The starting design is a 68-residue minibinder with no reliably predicted position on its target, a D-alanyl-D-alanine dipeptidase from Gammaproteobacteria. Every structure here, like every gain, loss and neutral result, is a computational estimate rather than a measurement.

Target: MKNTHSLVEITPQSHDVILEIAYATENNFTGKPIYKKPLCLMHEAAANKLQRAIEVLEPMGLKLKIWDAFRPQEAQQELYRCAPDPEYVSHPQTGVRPHCRGIAIDLTLIDPFGNELEMGTEFDDFRPLAHHGNDQVSDLAQKNRLILAGAMNVAGFNPIQSEWWHYQLPDADQYPVLKESDIDSGIK

Starting design: MIIKNRLIVQIGDIIFNFVEFKNGTVILTYRYADADDLDSPNPFKPPEVTPEQKEAAWKLYYEWKASR

Structure prediction before any mutation:
């Protein structure tokens, strides 16, 4: 990356996280790779807060697995073409697009044995079962969602109501939407 | 997440995309067939899908799944 626009790379070595970048694989709601590379990039302010979340979780024997983070505008456009519903994908022209600003992260909890904790739905399950406060998922899933929310909120991230896995910095309008052509990351 | 089954079906000008995850959850998304054409005047237009069209798409999905 020649011009980072304050984006930094998150790796297992830099943050002690597990990466499983869903849109770099066929294992996502579109059924096809959207990204050319499985890179995890975040605005440096978000990366610093992520480190705090990791520190909160570490004494509990929990780690984070990251499914998505920075999403270039070109990828946002492709995702929206696949599912043109602003409740599923932020509109590529009028939506907030926090992923395109480098300030959002989609993630889950991993136990000491490397297994994902029960969270009640898969990543990108658009049904109301994925909404914060849903009481139709198991008691264990409800508790685990609260653990993730607590760690991320203490670290300084805000949730969005409709997606238990999604967290972002406040004040999204202070961070520009970025195109692949702005950063030349190779994601798109 | 692990994709177990996927099916793409076109009914009229609407493409229906089915993705079944290993845990059995099936996600349906849909779009206009011409949304991939970036020369379209409105490539992001959400499809107008009737309940009958959605039901027809689900019927095709389950018939396809049963035949596998």
């Amino acid at each position: 990356m020649k011009n980072t626009h304050s984006l930094v790379e998150i790796t297992p070595q830099s943050h002690d996280v597990i990466l499983e970048i869903a849109y770099a694989t066929e294992n996502n709601f579109t059924g096809k790779p959207i990204y050319k590379k499985p890179l995890c990039l975040m605005h440096e302010a978000a990366a610093n807060k992520l480190q705090r979340a990791i520190e909160v979780l570490e004494p509990m024997g929990l780690k984070l697995k990251i499914w998505d983070a920075f999403r270039p505008q070109e990828a946002q456009q492709e995702l929206y073409r696949c599912a043109p519903d602003p409740e599923y994908v932020s509109h590529p022209q009028t939506g907030v697009r926090p992923h395109c600003r480098g300030i959002a992260i989609d993630l889950t909890l991993i136990d000491p044995f490397g297994n994902e904790l029960e969270m009640g739905t898969e990543f990108d399950d658009f049904r109301p079962l994925a909404h914060h406060g849903n009481d139709q998922v198991s008691d264990l899933a409800q508790k685990n969602r609260l653990i993730l929310a607590g760690a991320m909120n203490v670290a300084g991230f805000n949730p969005i109501q409709s997606e238990w896995w999604h967290y972002q910095l406040p004040d999204a309008d202070q961070y520009p939407v970025l195109k692949e052509s702005d950063i030349d990351s190779g994601i798109k | 997440m692990i994709i177990k089954n996927r099916l793409i079906v076109q009914i009229g000008d609407i493409i229906f995309n089915f993705v079944e995850f290993k845990n059995g959850t099936v996600i349906l998304t849909y779009r206009y067939a011409d949304a991939d054409d970036l020369d379209s005047p409105n490539p992001f237009k959400p499809p107008e899908v009737t309940p009958e069209q959605k039901e027809a798409a689900w019927k095709l999905y389950y018939e396809w799944k049963a035949s596998r």

The predicted outcome of changing arginine 6 to tyrosine, in the binder's first strand, is a loss of engagement. A flexible cation gives way to an aromatic ring, but neither version docks reliably, so contacts cannot explain the loss. The start remains the baseline, the best design so far, on which each candidate is built.

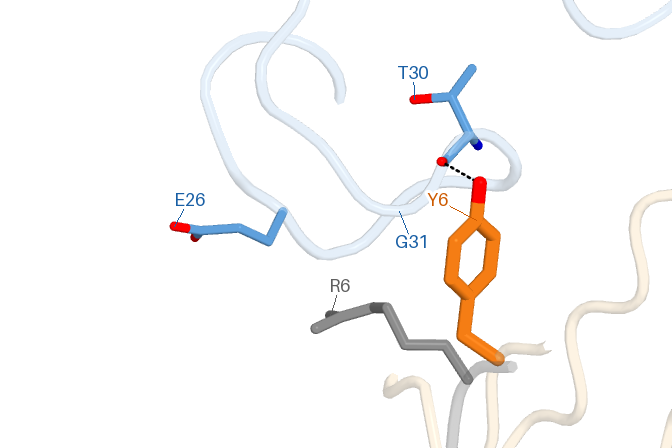
Arginine 6 to tyrosine, with the old side chain gray, the new one orange, and target Glu26, Thr30 and Gly31 blue. Each close-up shows one of several predicted models, with close polar atoms joined by dashes; some don't hold up in repeat predictions, and the text doesn't count them.

Changing asparagine 23 to arginine in a loop and threonine 25 to valine in the third strand leaves predicted binding about as it is. The binder still has no settled position, and neither change is kept.

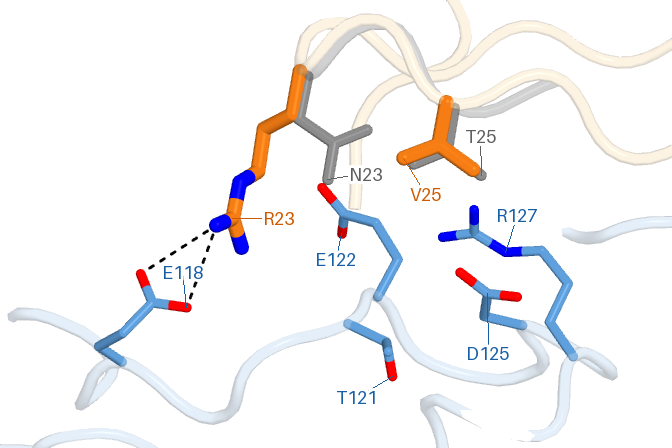
Asparagine 23 to arginine and threonine 25 to valine, with target Glu122, Asp125 and Arg127.

The candidate with threonine 25 to tryptophan and leucine 38 to proline is a stronger predicted hit than the baseline, and replaces it. The binder now has a defined position, with Trp25 against target Asp125 and Arg127, while its loop residue Pro38 makes no lasting contact. The broad indole may provide a foothold, or proline may stiffen the loop.

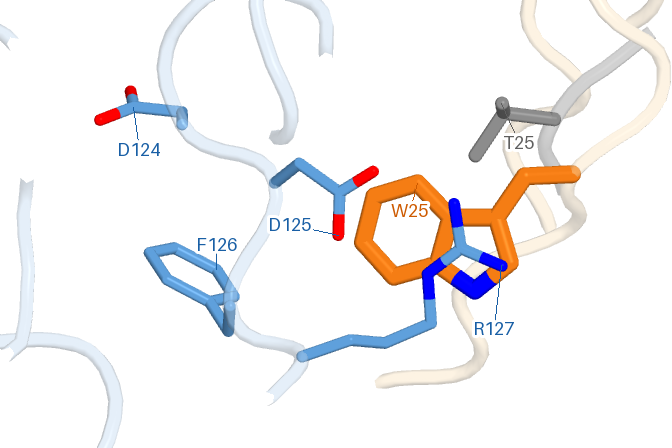
Threonine 25 to tryptophan, with target Asp124, Asp125, Phe126 and Arg127.

The computed outcome of two loop changes, proline 43 to alanine and proline 46 to lysine, is improved engagement, and both carry forward. Ala43 rests on target Arg81 as the proline did. Where Pro46 only grazed target Pro84, Lys46 lies along Pro84 and Asp85 and forms a salt bridge with the latter. That charge pairing plausibly helps, though it is not tested alone. Binder Phe44 loses contact with target Gln93.

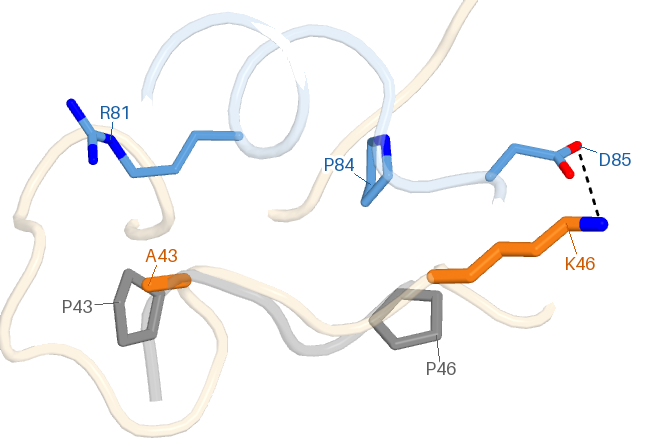
Proline 46 to lysine and proline 43 to alanine, with target Arg81, Pro84 and Asp85.

In the binder's second strand, asparagine 17 to arginine weakens modelled binding and is dropped. Asn17 brushes target Phe29 and Thr30, whereas arginine hydrogen-bonds to the Thr30 backbone. However, binder Ile3 comes off target Asn27, suggesting that the longer side chain fits at a cost elsewhere.

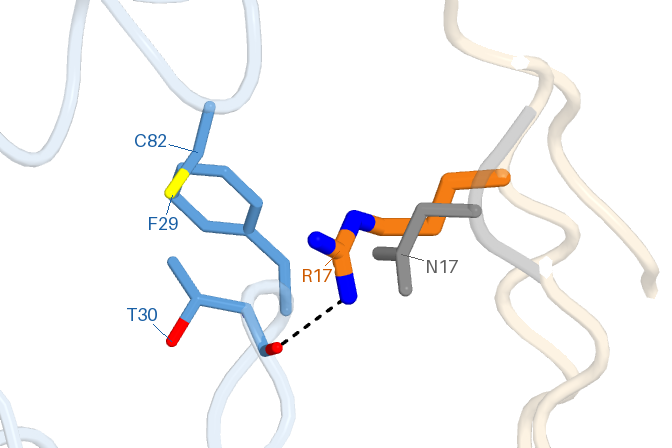
Asparagine 17 to arginine, with target Phe29, Thr30 and Cys82.

With phenylalanine 44 to tyrosine, the binder is a stronger predicted hit and becomes the baseline. This loop residue keeps its ring among target Gln77, Tyr80, Arg81 and Pro92 and gains a hydrogen bond to Arg81. The added hydroxyl seems to suit a partly polar site without disturbing the fit.

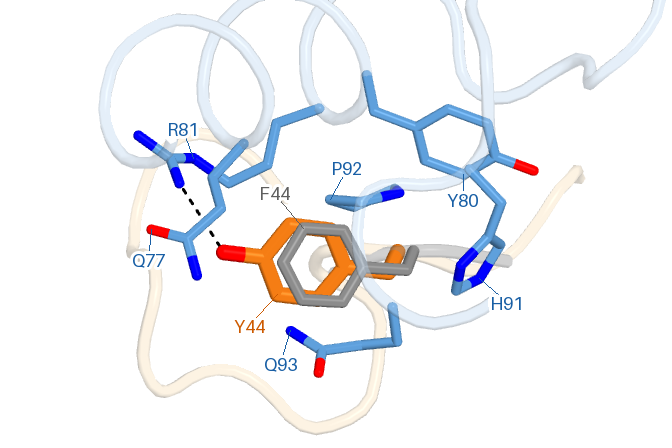
Phenylalanine 44 to tyrosine, with target Gln77, Tyr80, Arg81 and Pro92.

The expected outcome of valine 19 to serine, in the second strand, with lysine 46 to tyrosine is a loss of engagement, so neither stays. Val19 skims the target loop from Asn28 to Gly31, while Ser19 hydrogen-bonds to its backbone at Phe29. Tyr46 still covers target Pro84 and Asp85, but trades the salt bridge for a hydrogen bond. The missing charge may be responsible, although serine could contribute.

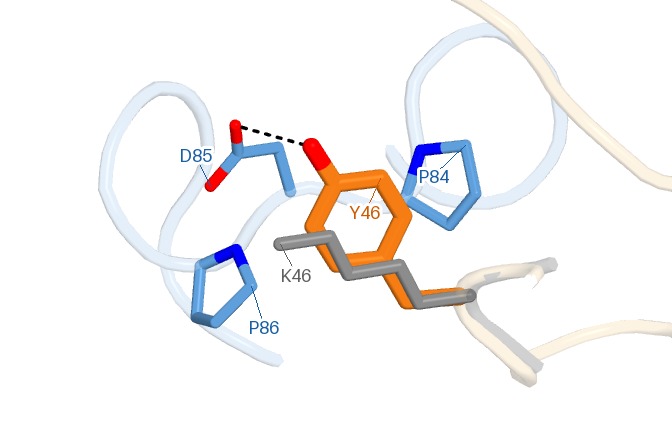
Lysine 46 to tyrosine, with target Pro84, Asp85 and Pro86.

Asparagine 23 to serine in the binder strengthens predicted binding and joins the baseline. Asparagine hardly meets target Glu122, but serine sits against it and forms a hydrogen bond. A short hydroxyl side chain probably fits beside this carboxylate more easily than an amide.

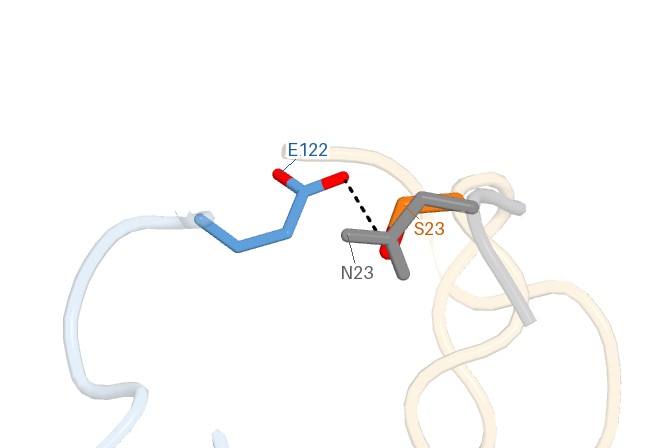
Asparagine 23 to serine, with target Glu122.

The candidate with isoleucine 3 to leucine, in the N-terminal loop, and valine 19 to leucine is a far weaker predicted hit and is set aside. Ile3 lies on target Asn27 and hydrogen-bonds to it through its own backbone; Leu3 rests on Gly31 instead. Leu19 gains firmer contact with target Phe29, yet binder Asn17 loses the bond it now makes to the target's Thr30 backbone, and binder Phe21 and Ser23 no longer press against target Glu122. Even conservative changes can apparently unsettle a broad area.

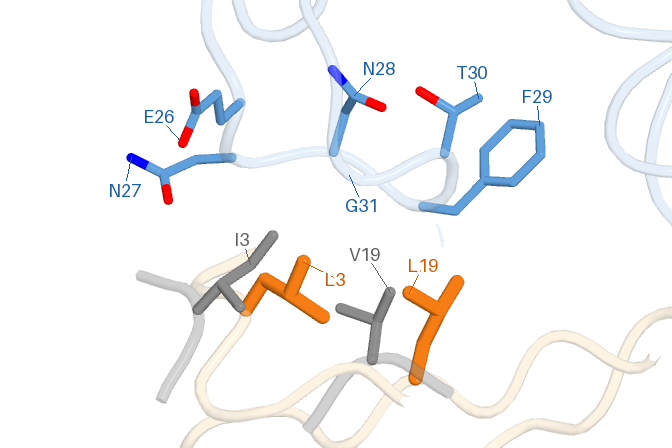
Isoleucine 3 to leucine and valine 19 to leucine, with target Asn27, Phe29 and Gly31.

The modelled outcome of threonine 29 to isoleucine, in the third strand, is a large loss of engagement, and the baseline stands. Binder Thr29 nestles against target Phe29, Ala83 and Tyr88, whereas isoleucine only grazes Pro84. The whole binder shifts, and its Arg6 loses hydrogen bonds to the target backbone at Thr30 and Gly31. The extra bulk seems hard to accommodate in this baseline.

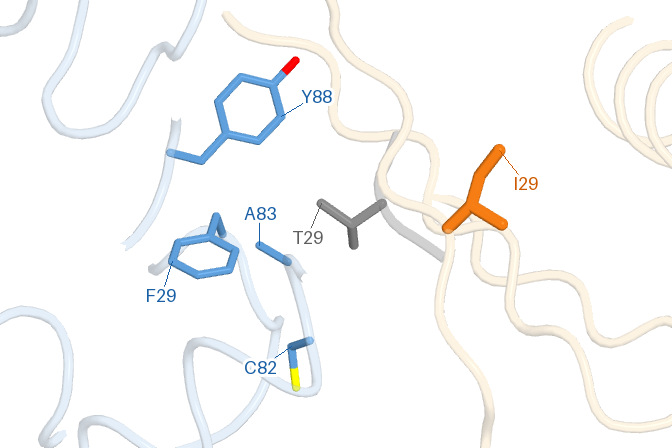
Threonine 29 to isoleucine, with target Phe29, Ala83 and Tyr88.

Together, serine 23 to aspartate and tyrosine 44 to tryptophan greatly weaken predicted binding, and both are discarded. Asp23 gives up the bond to target Glu122 and brings a negative charge close to Asp125. Trp44 loses the contact with target Tyr80 and the hydrogen bond to Arg81, which also parts from binder Pro38 and Ala43. Repulsion and an oversized ring are both plausible causes.

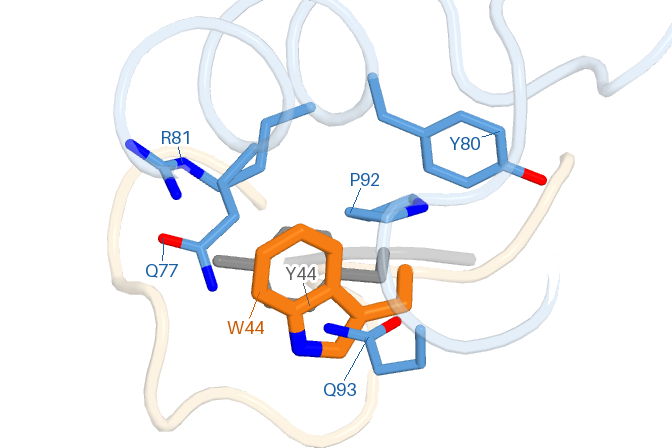
Tyrosine 44 to tryptophan, with target Gln77, Tyr80, Arg81 and Pro92.

The binder with tyrosine 62 to aspartate is predicted to be a comparable hit to the baseline, which stays. Neither residue makes sustained target contact from this helix position, which probably explains the tolerance.

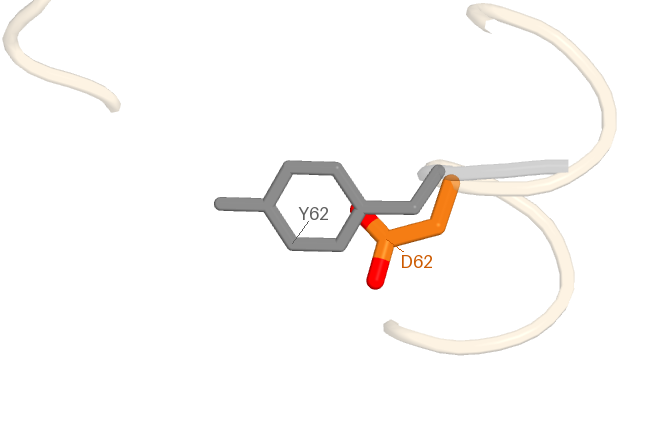
Tyrosine 62 to aspartate, with no target residue near enough to draw.

The computed outcome of asparagine 17 to lysine with lysine 46 to leucine is a large loss of engagement, and neither is retained. Lys17 preserves the bond to the target's Thr30 backbone, but binder Arg6 loses its own. Leu46 stays against target Pro84 and Asp85 without a salt bridge. This again suggests that the charge matters, though lengthening position 17 may also hurt.

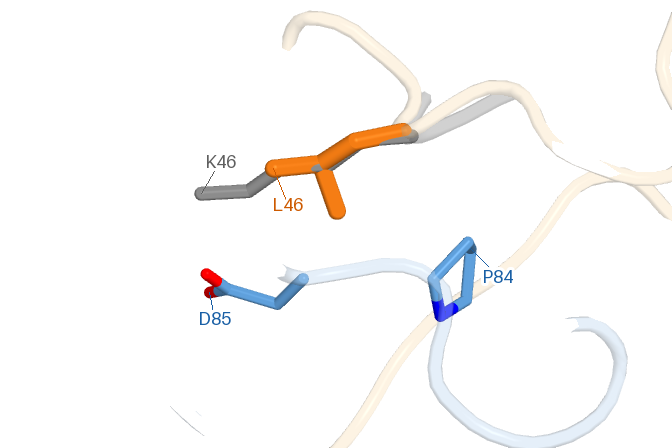
Lysine 46 to leucine, with target Pro84 and Asp85.

Changing isoleucine 3 to phenylalanine and asparagine 17 to leucine sharply weakens expected binding, so the baseline holds. Phe3 spreads over target Asn27, Asn28 and Phe29 but lacks Ile3's backbone hydrogen bond, and the nonpolar Leu17 loses the bond to target Thr30. Binder Met1 also leaves target Asn28 and Phe123. Hydrophobic surface looks a poor substitute for polar contacts along this loop.

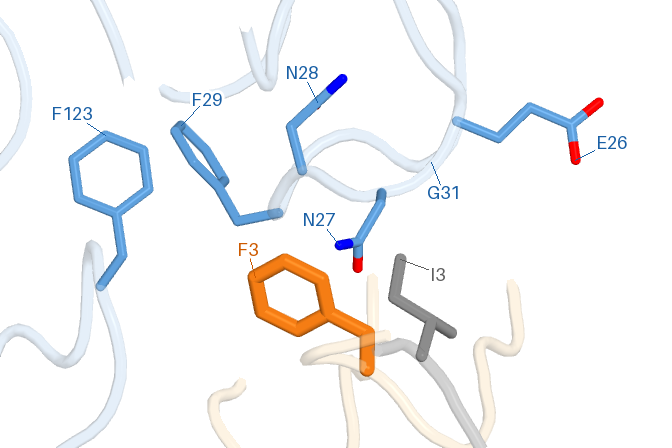
Isoleucine 3 to phenylalanine, with target Asn27, Asn28, Phe29 and Phe123.

The candidate with tryptophan 25 to serine is a comparable predicted hit and is not adopted. A hydrogen bond to target Arg127 replaces the indole's contact with Asp125 and Arg127. Binder Arg6 moves its bonds along the target backbone from Thr30 and Gly31 to Asn28 and Phe29, while binder Met1 gains a bond to target Asn27 and binder Asn17 loses its bond to Thr30. These exchanges appear to balance.

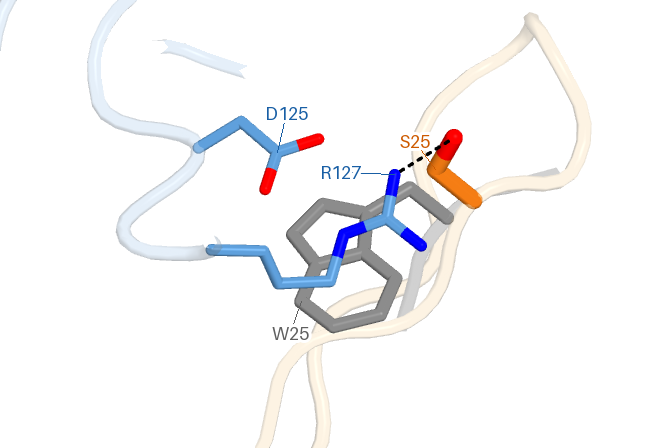
Tryptophan 25 to serine, with target Asp125 and Arg127.

The predicted outcome of valine 19 to isoleucine with threonine 29 to leucine is a loss of engagement, and both are dropped. Ile19 settles on target Phe29, while Leu29 keeps target Phe29 and Tyr88 and exchanges Ala83 for Phe126. The cost may lie elsewhere, as binder Ile3 slips off target Asn27 and binder Arg6 releases the target backbone at Thr30 and Gly31.

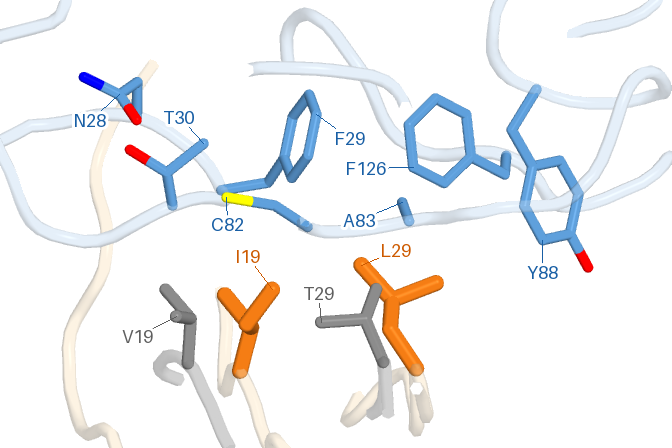
Threonine 29 to leucine and valine 19 to isoleucine, with target Phe29, Ala83, Tyr88 and Phe126.

Combining tryptophan 25 to serine with threonine 29 to isoleucine strengthens predicted binding, and both are kept. Ser25 again hydrogen-bonds to target Arg127. Ile29 now holds target Phe29 and Ala83 and reaches Phe126 in place of Tyr88, a nonpolar setting that suits it. Alone, the serine is neutral and the isoleucine very harmful, so the gain belongs to the pair. Removing the indole may let their shared strand settle with room for isoleucine.

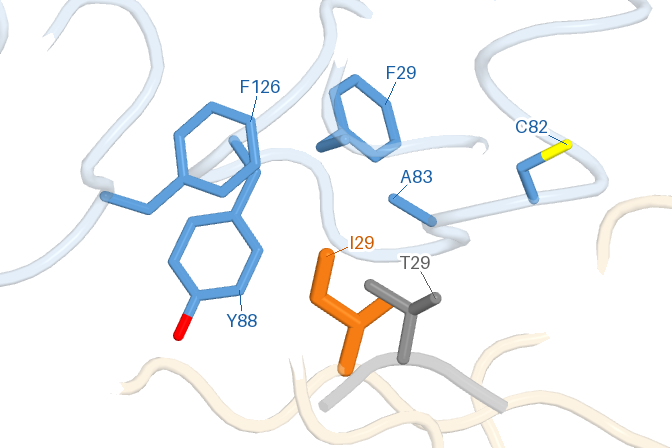
Threonine 29 to isoleucine, with target Phe29, Ala83, Tyr88 and Phe126.

This candidate is the best overall, with a confidently modelled interface and far better predicted binding than the start. It carries the new residues Ser23, Ser25, Ile29, Pro38, Ala43, Tyr44 and Lys46.

Final design: MIIKNRLIVQIGDIIFNFVEFKSGSVILIYRYADADDPDSPNAYKKPEVTPEQKEAAWKLYYEWKASR

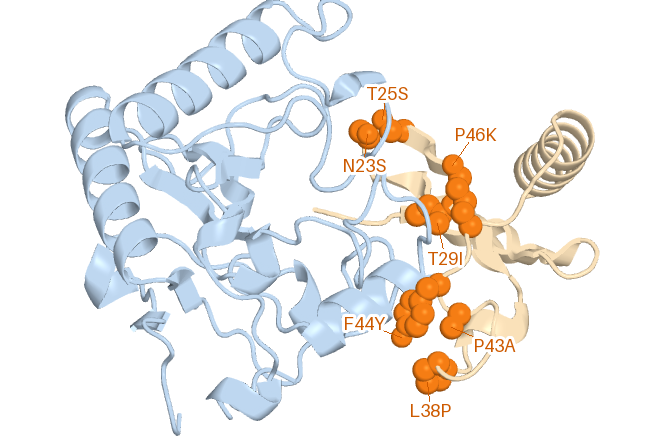
The final complex, with the target pale blue, the binder pale orange, and side chains that differ from the start as orange spheres.

Against this target, the predictions favor a nonpolar patch flanked by specific polar contacts. Binder Ile27 and Ile29 cover the area around target Phe126, with Ile29 favored only alongside the small Ser25, which bonds to target Arg127. Position 23 suits a small hydrogen-bond donor for target Glu122, position 44 a tyrosine for target Tyr80 and Arg81, and position 46 a cation for target Asp85. Binder Met1, Ile3 and Arg6 hold the target loop from Asn27 to Phe29 through hydrogen bonds involving backbone atoms.

The predictions disfavor tyrosine at binder position 6 and arginine at 17. On the evidence of paired changes only, they also argue against replacing Ile3 or Val19, placing an acid at 23 or tryptophan at 44, and removing the charge at 46. Positions 25 and 29 are best varied together, since their separate results do not foretell their combined one.